# Sequence changes in a minibinder against a DUF424 family protein

The target is a DUF424 family protein from *Candidatus* Woesearchaeota archaeon.

Target sequence: MIYVKLHQSEHSEILAVCDEELIGKTFTEEDKEIKVSKEFFQGELLSEEDTIKILKDCTNANIIGKKAINCALDAAIISKENIFSCGGIVHAQYYSLK

Starting binder, 84 residues: QPVQPFGNGVYYSERFRRDGPIVTFTATRNGKTYDVEVDMDTHDAIVTDVDTGEKWKNEEASETSRRIALMMAESKDLQARANQ

In silico complex, binder last:
Amino acid sequence: MIYVKLHQSEHSEILAVCDEELIGKTFTEEDKEIKVSKEFFQGELLSEEDTIKILKDCTNANIIGKKAINCALDAAIISKENIFSCGGIVHAQYYSLK
Amino acid sequence: QPVQPFGNGVYYSERFRRDGPIVTFTATRNGKTYDVEVDMDTHDAIVTDVDTGEKWKNEEASETSRRIALMMAESKDLQARANQ
């Protein structure tokens, strides 16, 4: 299962997507840090199928974790060369003006 | 027109700071790093290529680059507030 949260902001709709098991954790590598905060990421628990559908139409997404990243790859919004890693956790920030 | 180096894509961003309405951070795509500054009140953006020093402003930048910078700034600002 994957946490999916949509934030309605003044100028954009911001999607926060992470693997269920990562919620509340912090990952560090050298001077870099990824924080999987509950306030930003802990939305609805969705299947991989439903997560892919939501990602296909998004314009602004923060995606953390192997399952979530695979959903984004399947949704074709990111490519393998776009994926970052920090503290053993994969991550991508996607922005697109559709 | 030259190819826009800053636009749609997948980024790694860091060094987020906010001082009043001014938000600053770095953004990296495909090994290319940009300094981004956004005024959250006026929606003006300045994007600087870190290697060349080339700048894009509202008068000199494409509308696409400004809108992307604003989307990024909003995402980073929201995330920073959530992490407090």

The structures here are computed, and so is every effect on binding, judged from how a structure prediction model rated the interface; nothing was measured.

## 1. N83K

N83 sits near the end of the binder's long helix. In the starting design it lay against the target's K35 and hydrogen-bonded to the target's S37. The change put a longer, positively charged side chain there.

Computed binding went down, so the starting design remained the best so far. K83 lost both earlier contacts and met the target only through its own backbone, which hydrogen-bonded to E39. K35 is also positively charged, so repulsion between like charges probably contributed.

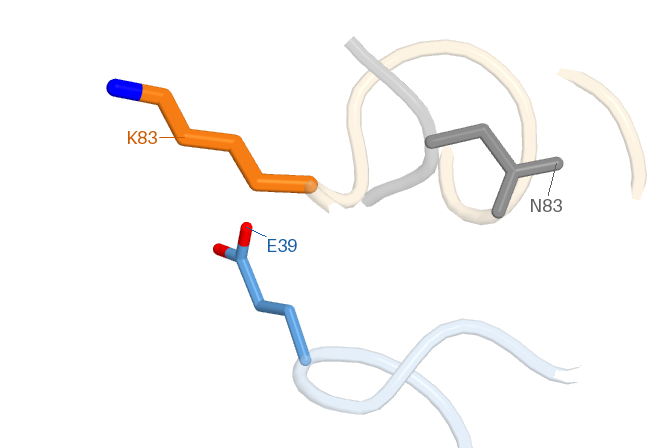
N83K, with the old side chain in gray, the new one in orange and the target's E39 in blue. These views use one predicted model apiece and draw its polar contacts as dashes; the text counts only contacts that most of the models share.

## 2. N8Y

N8 lies in a loop near the start of the binder. It touched the target's S96, and its side chain hydrogen-bonded to the backbone of L97. The change replaced a small polar side chain with a large aromatic one.

The variant was a poorer predicted binder and was not carried forward. Y8 rested against both S96 and L97, but the hydrogen bond was gone, and the binder's M71 lost its contact with L97. The added aromatic surface apparently did not make up for the lost polar contact.

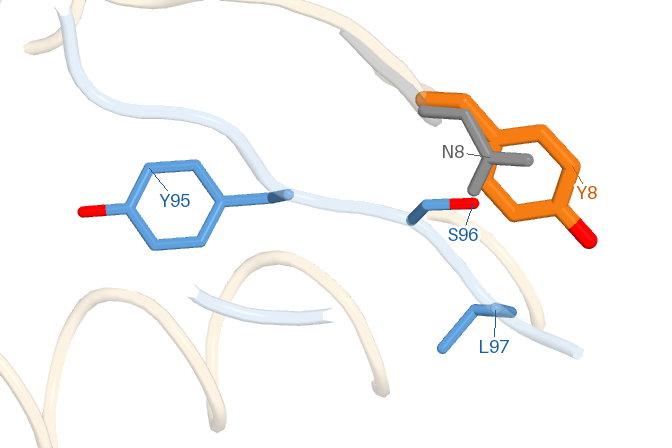
N8Y, shown with the target's Y95, S96 and L97.

## 3. S75Q

S75 is on the target-facing side of the binder's helix. It lay against the target's I14 and hydrogen-bonded to N62. Glutamine is also polar and uncharged, but longer.

Computed binding went up, and S75Q became the best design so far. Q75 touched I14, N62 and Y95, and hydrogen-bonded to N60, N62, Y95 and the backbone of A61. The likely reason is reach: a longer polar side chain can meet more of the polar groups in this part of the target.

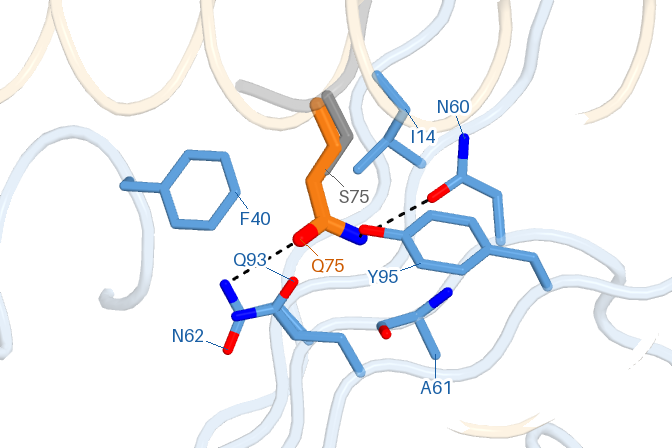
S75Q, shown with the target's I14, F40, N60, A61, N62, Q93 and Y95.

## 4. S13A

S13 is in the binder's first strand, where it hydrogen-bonded to the target's Q93. The change removed its hydroxyl group.

This was expected to hurt binding badly, and the S75Q design stayed the best so far. A13 made only a glancing contact with Q93. Nearby, N8 lost S96, V10 lost A92, and Y11 lost its backbone pairing with Q93; Y12 gained contact with N82, and E74 gained a hydrogen bond to H11. Alanine's side chain cannot hydrogen-bond, which probably weakened the hold on Q93.

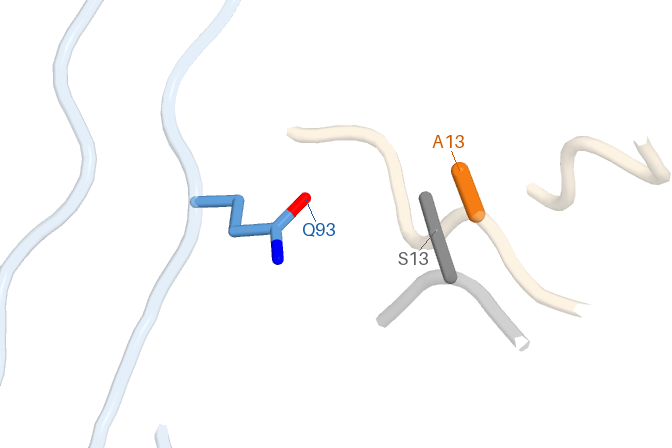
S13A, shown with the target's Q93.

## 5. Y12L, S13A and D19V

Three changes were made together. Y12, in the first strand, touched the target's K32, F84 and H91. Its neighbor S13 hydrogen-bonded to Q93. D19, in the second strand, had no steady contact with the target.

The combination was a better predicted binder and became the best design so far. L12 kept only the contact with F84, A13 hydrogen-bonded to Q93 through its backbone, and V19 still touched nothing on the target. The binder's E14 also gained a salt bridge with K32, a pairing of opposite charges that may have helped. Since S13A alone had done badly in the same background, the gain must depend on Y12L, D19V or both, but this variant cannot say which.

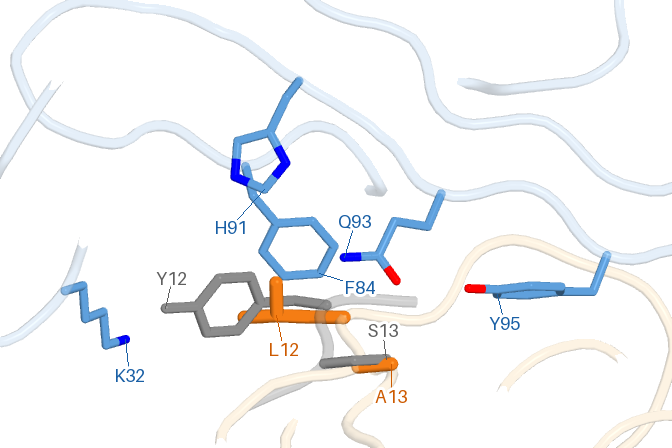
Y12L and S13A, shown with the target's K32, F84, H91, Q93 and Y95.

## 6. L12H, R67K and L78M

L12 lay against the target's F84. On the helix, R67 touched L97, and L78 touched H7 and F40. The changes brought in a histidine, swapped one positive side chain for another, and exchanged leucine for the more flexible methionine.

Together they lowered computed binding, and the previous design was kept. Yet no listed contact disappeared: H12 touched F84 and H91, K67 stayed on L97, and M78 reached H7, S9, I14 and F40. The contacts do not explain the drop, and it cannot be assigned to any one change.

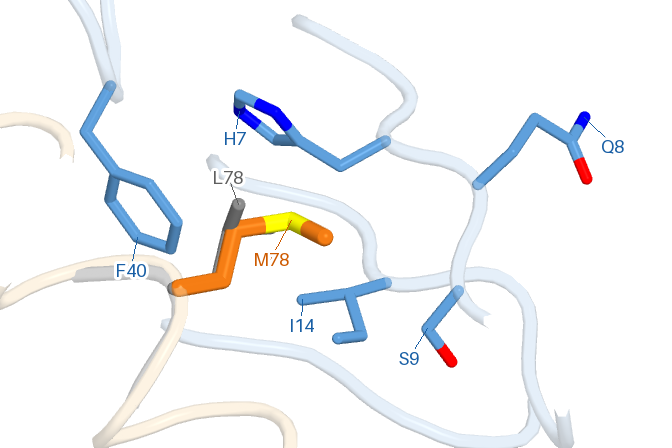
L78M, shown with the target's H7, Q8, S9, I14 and F40.

## 7. A13K, M71E and Q75E

A13 held the target's Q93 through its backbone. M71, on the helix, rested against T59, N60, Y95 and L97, with a backbone hydrogen bond to N60. Q75 had the broad set of contacts described for S75Q. All three changes introduced charge.

Computed binding fell sharply, and the best design so far did not change. The model gave no placement of this variant on the target that could be trusted, so there are no new contacts to interpret. M71E exchanged a greasy side chain for a negative one beside Y95 and L97, which is probably unfavorable, but the three effects cannot be separated.

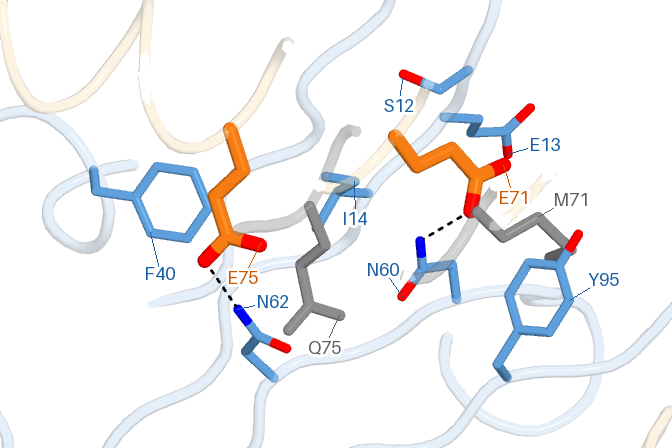
Q75E and M71E, shown with the target's S12, E13, I14, F40, N60, N62 and Y95.

## 8. T28I

T28, in the binder's third strand, only grazed the target's F84. Isoleucine is larger and has no hydroxyl group.

The variant was a much poorer predicted binder and was set aside. I28 made slight contact with N82 and F84, while E74 gained a hydrogen bond to the backbone of S12. Nothing in these contacts accounts for so large a loss.

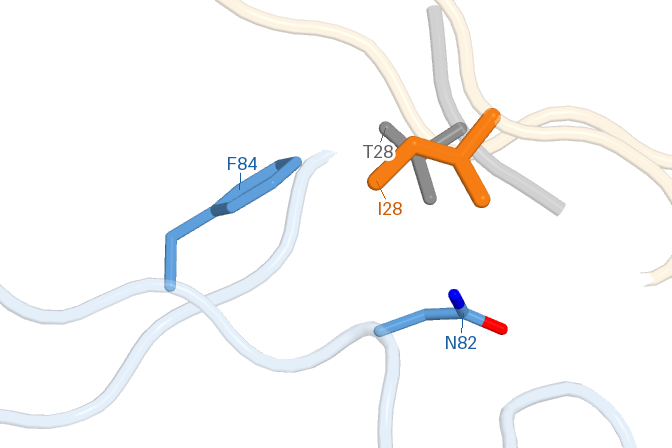
T28I, shown with the target's N82 and F84.

## 9. D41N

D41 is in a binder loop with no steady contact with the target. The change removed its negative charge and kept the side chain's size nearly the same.

It was expected to hurt strongly, so the earlier design stood. N41 did not touch the target either, but contacts shifted elsewhere. N8 moved from S96 to K98, V10 lost N82, and the backbone hydrogen bond to Y95 passed from G9 to Y11. E74 also gained a hydrogen bond to the backbone of S12. Why a change away from the interface would go with this shift is not clear.

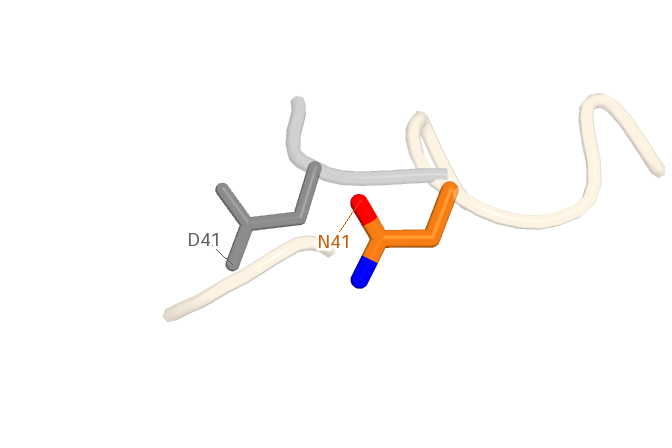
D41N, with no target residue close enough to be drawn.

## 10. V10H, R67A and M71E

V10, in the loop before the first strand, rested against the target's I78, N82 and A92. R67 touched L97, and M71 covered T59, N60, Y95 and L97.

With all three changed, computed binding dropped steeply, and the design was not adopted. H10 was well engaged, touching I77, I78, N82 and Y94 and hydrogen-bonding to N82 and the backbone of I77. A67 kept L97. E71 retained its backbone hydrogen bond to N60 and gained one from its side chain to the backbone of S96, but lost the contacts M71 had made by packing. I68 gained S96, and Y11 lost its backbone pairing with Q93. Losing the greasy surface at position 71 may have mattered most, though the combination does not prove it.

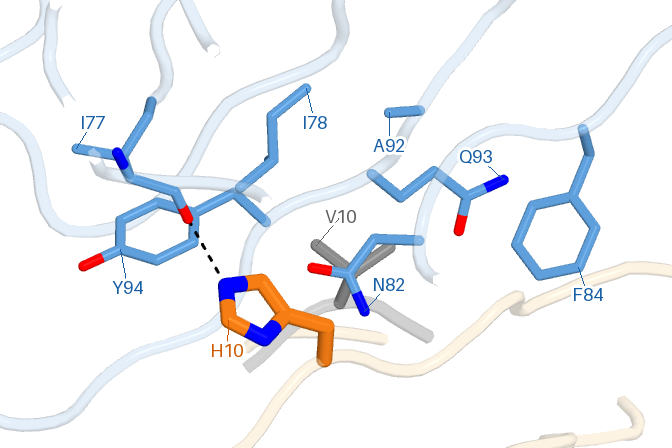
V10H, shown with the target's I77, I78, N82, F84, A92, Q93 and Y94.

## 11. Y11E, T64S and R67Q

Y11 paired with the target's Q93 through its backbone and laid its side chain against Y95. T64 and R67, on the helix, both touched L97.

This variant was a poorer predicted binder, and the best design so far remained in place. E11 kept both contacts, Q67 stayed on L97, and S64 barely reached it. Serine is smaller than threonine, which probably explains that weaker touch, but the overall loss cannot be pinned on one change.

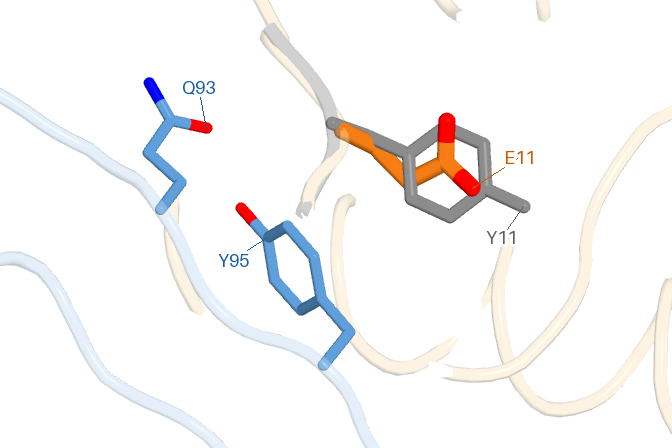
Y11E, shown with the target's Q93 and Y95.

## 12. H43N

H43, in the binder's fifth strand, lay against the target's H11 and hydrogen-bonded to it. Asparagine is polar too, but smaller and without a ring.

A large drop in computed binding followed, and the change was not kept. N43 had no steady contact with the target. N8 gave up S96 and its hydrogen bond to the backbone of L97, touching L97 and K98 instead, and G9's backbone partner changed from Y95 to L97. The smaller side chain probably could not maintain the contact with H11.

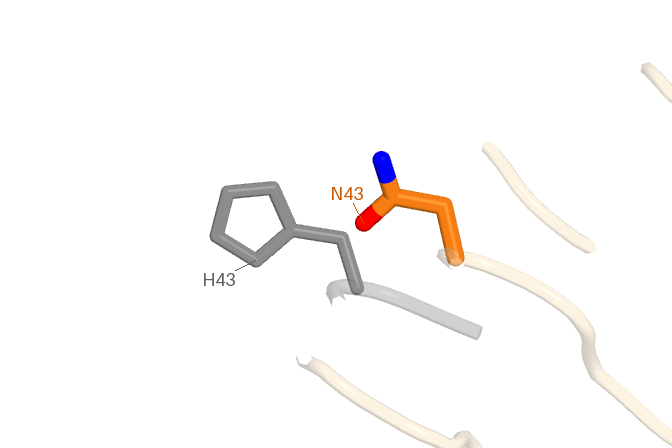
H43N, with no target residue close enough to be drawn.

## 13. P5L

P5 is in the loop at the start of the binder and had no steady contact with the target. Leucine is greasy as well, but lacks proline's rigid ring.

Computed binding rose, and P5L was carried forward as the best design so far. L5 did not touch the target either, and H43 lost its hydrogen bond to H11 while still resting against it. The contacts therefore do not explain the gain.

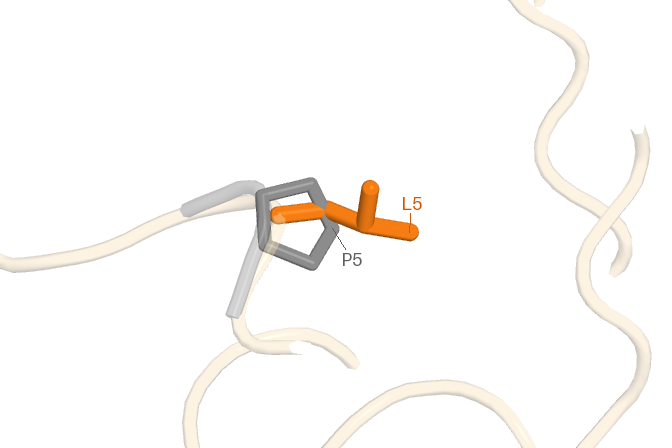
P5L, with no target residue close enough to be drawn.

## 14. Q75S

Q75 still touched the target's I14, N62 and Y95, and hydrogen-bonded to N60, N62, Y95 and the backbone of A61. The change restored the starting design's serine.

Binding was predicted to be far weaker, so Q75 was retained. S75 kept only I14 and the hydrogen bond to N62. N8 lost its contacts with S96 and the backbone of L97, and G9 lost Y95. E74 touched S9 and hydrogen-bonded to the backbone of H11, but came close to E10, which is also negative. Serine is probably too short to replace glutamine's contacts.

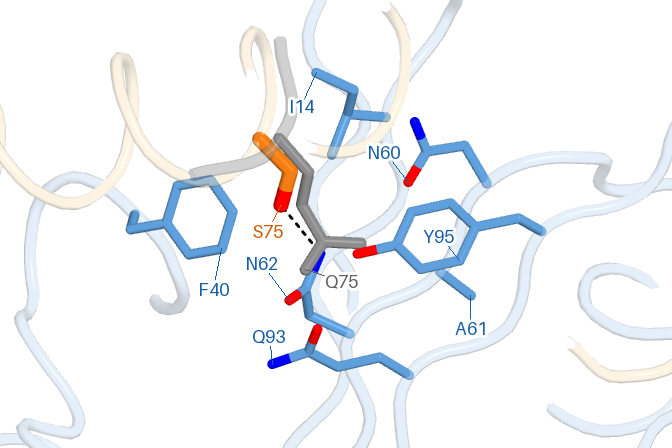
Q75S, shown with the target's I14, F40, N60, A61, N62, Q93 and Y95.

## 15. L70H, Q79L and N83R

All three positions are on the helix. L70 just brushed the target's H11. Q79 lay against F40 and hydrogen-bonded to N62, and N83 touched K35 and hydrogen-bonded to S37.

The combination was expected to hurt binding severely, and the P5L design remained the best so far. No reliable placement on the target emerged, so the new contacts are unknown. N83R brought a positive charge toward K35, a plausible source of trouble, but the other two changes may have contributed.

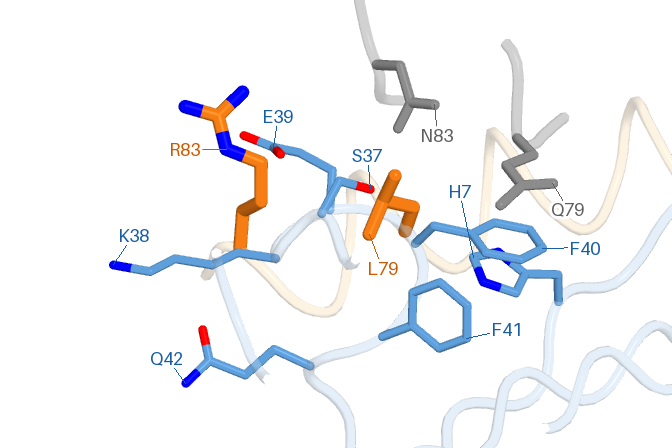
Q79L and N83R, shown with the target's H7, S37, K38, E39, F40, F41 and Q42.

## 16. Q75I

Position 75 was changed once more, from glutamine, with its many contacts, to the greasy isoleucine.

Computed binding went down by a large margin, and the change was rejected. I75 touched I14, N60 and Y95 but made no hydrogen bonds. M71 lost T59 and its backbone hydrogen bond to N60, and L78 lost I14. Isoleucine can fill space, but its side chain cannot hydrogen-bond, which is probably why it was a poor substitute.

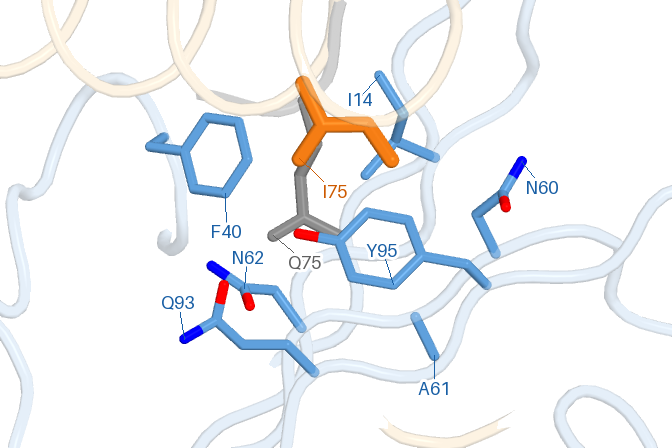
Q75I, shown with the target's I14, F40, N60, A61, N62, Q93 and Y95.

## The best design

The best design overall was the P5L variant, which carries P5L, Y12L, S13A, D19V and S75Q. It is predicted to bind far better than the starting design.

Final binder: QPVQLFGNGVYLAERFRRVGPIVTFTATRNGKTYDVEVDMDTHDAIVTDVDTGEKWKNEEASETSRRIALMMAEQKDLQARANQ

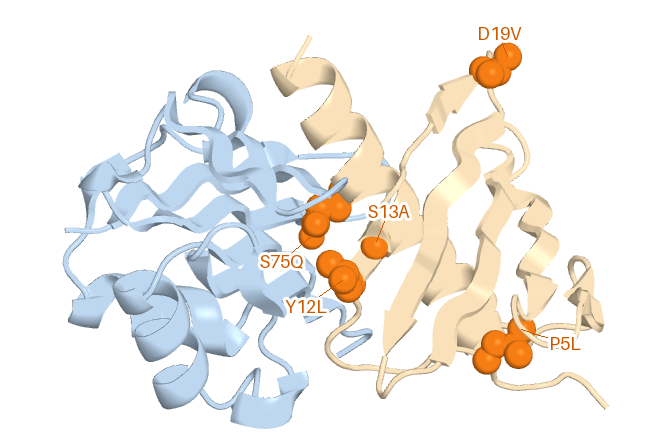
The whole final complex, with the target in pale blue, the binder in pale orange and the side chains that differ from the start as orange spheres.

## What this target wants from a binder

The predictions favor a helix that combines greasy and polar side chains. Position 75 gives the clearest lesson. It calls for a long, uncharged polar side chain that can reach N60, A61, N62 and Y95; serine and isoleucine each did much worse alone, and glutamate failed in a combination. Position 71 appears to want a greasy side chain such as methionine against Y95 and L97, since both combinations containing M71E lost heavily. Position 83, near K35, favors a neutral polar residue: lysine did worse alone, and arginine was part of a losing combination.

In the loop and first strand, N8 is favored for its polar contacts with S96 and L97. Leucine at position 12 belongs to a successful combination, but its own effect was not isolated. Alanine at position 13 is predicted to work only alongside Y12L, D19V or both. On the fifth strand, histidine at position 43 is worth keeping against H11.

Contact with the target is not the whole story. T28I and D41N were predicted to be costly and P5L helpful, though these residues touched the target slightly or not at all. Such positions deserve testing one at a time, as do the members of every combination whose effects remain tangled.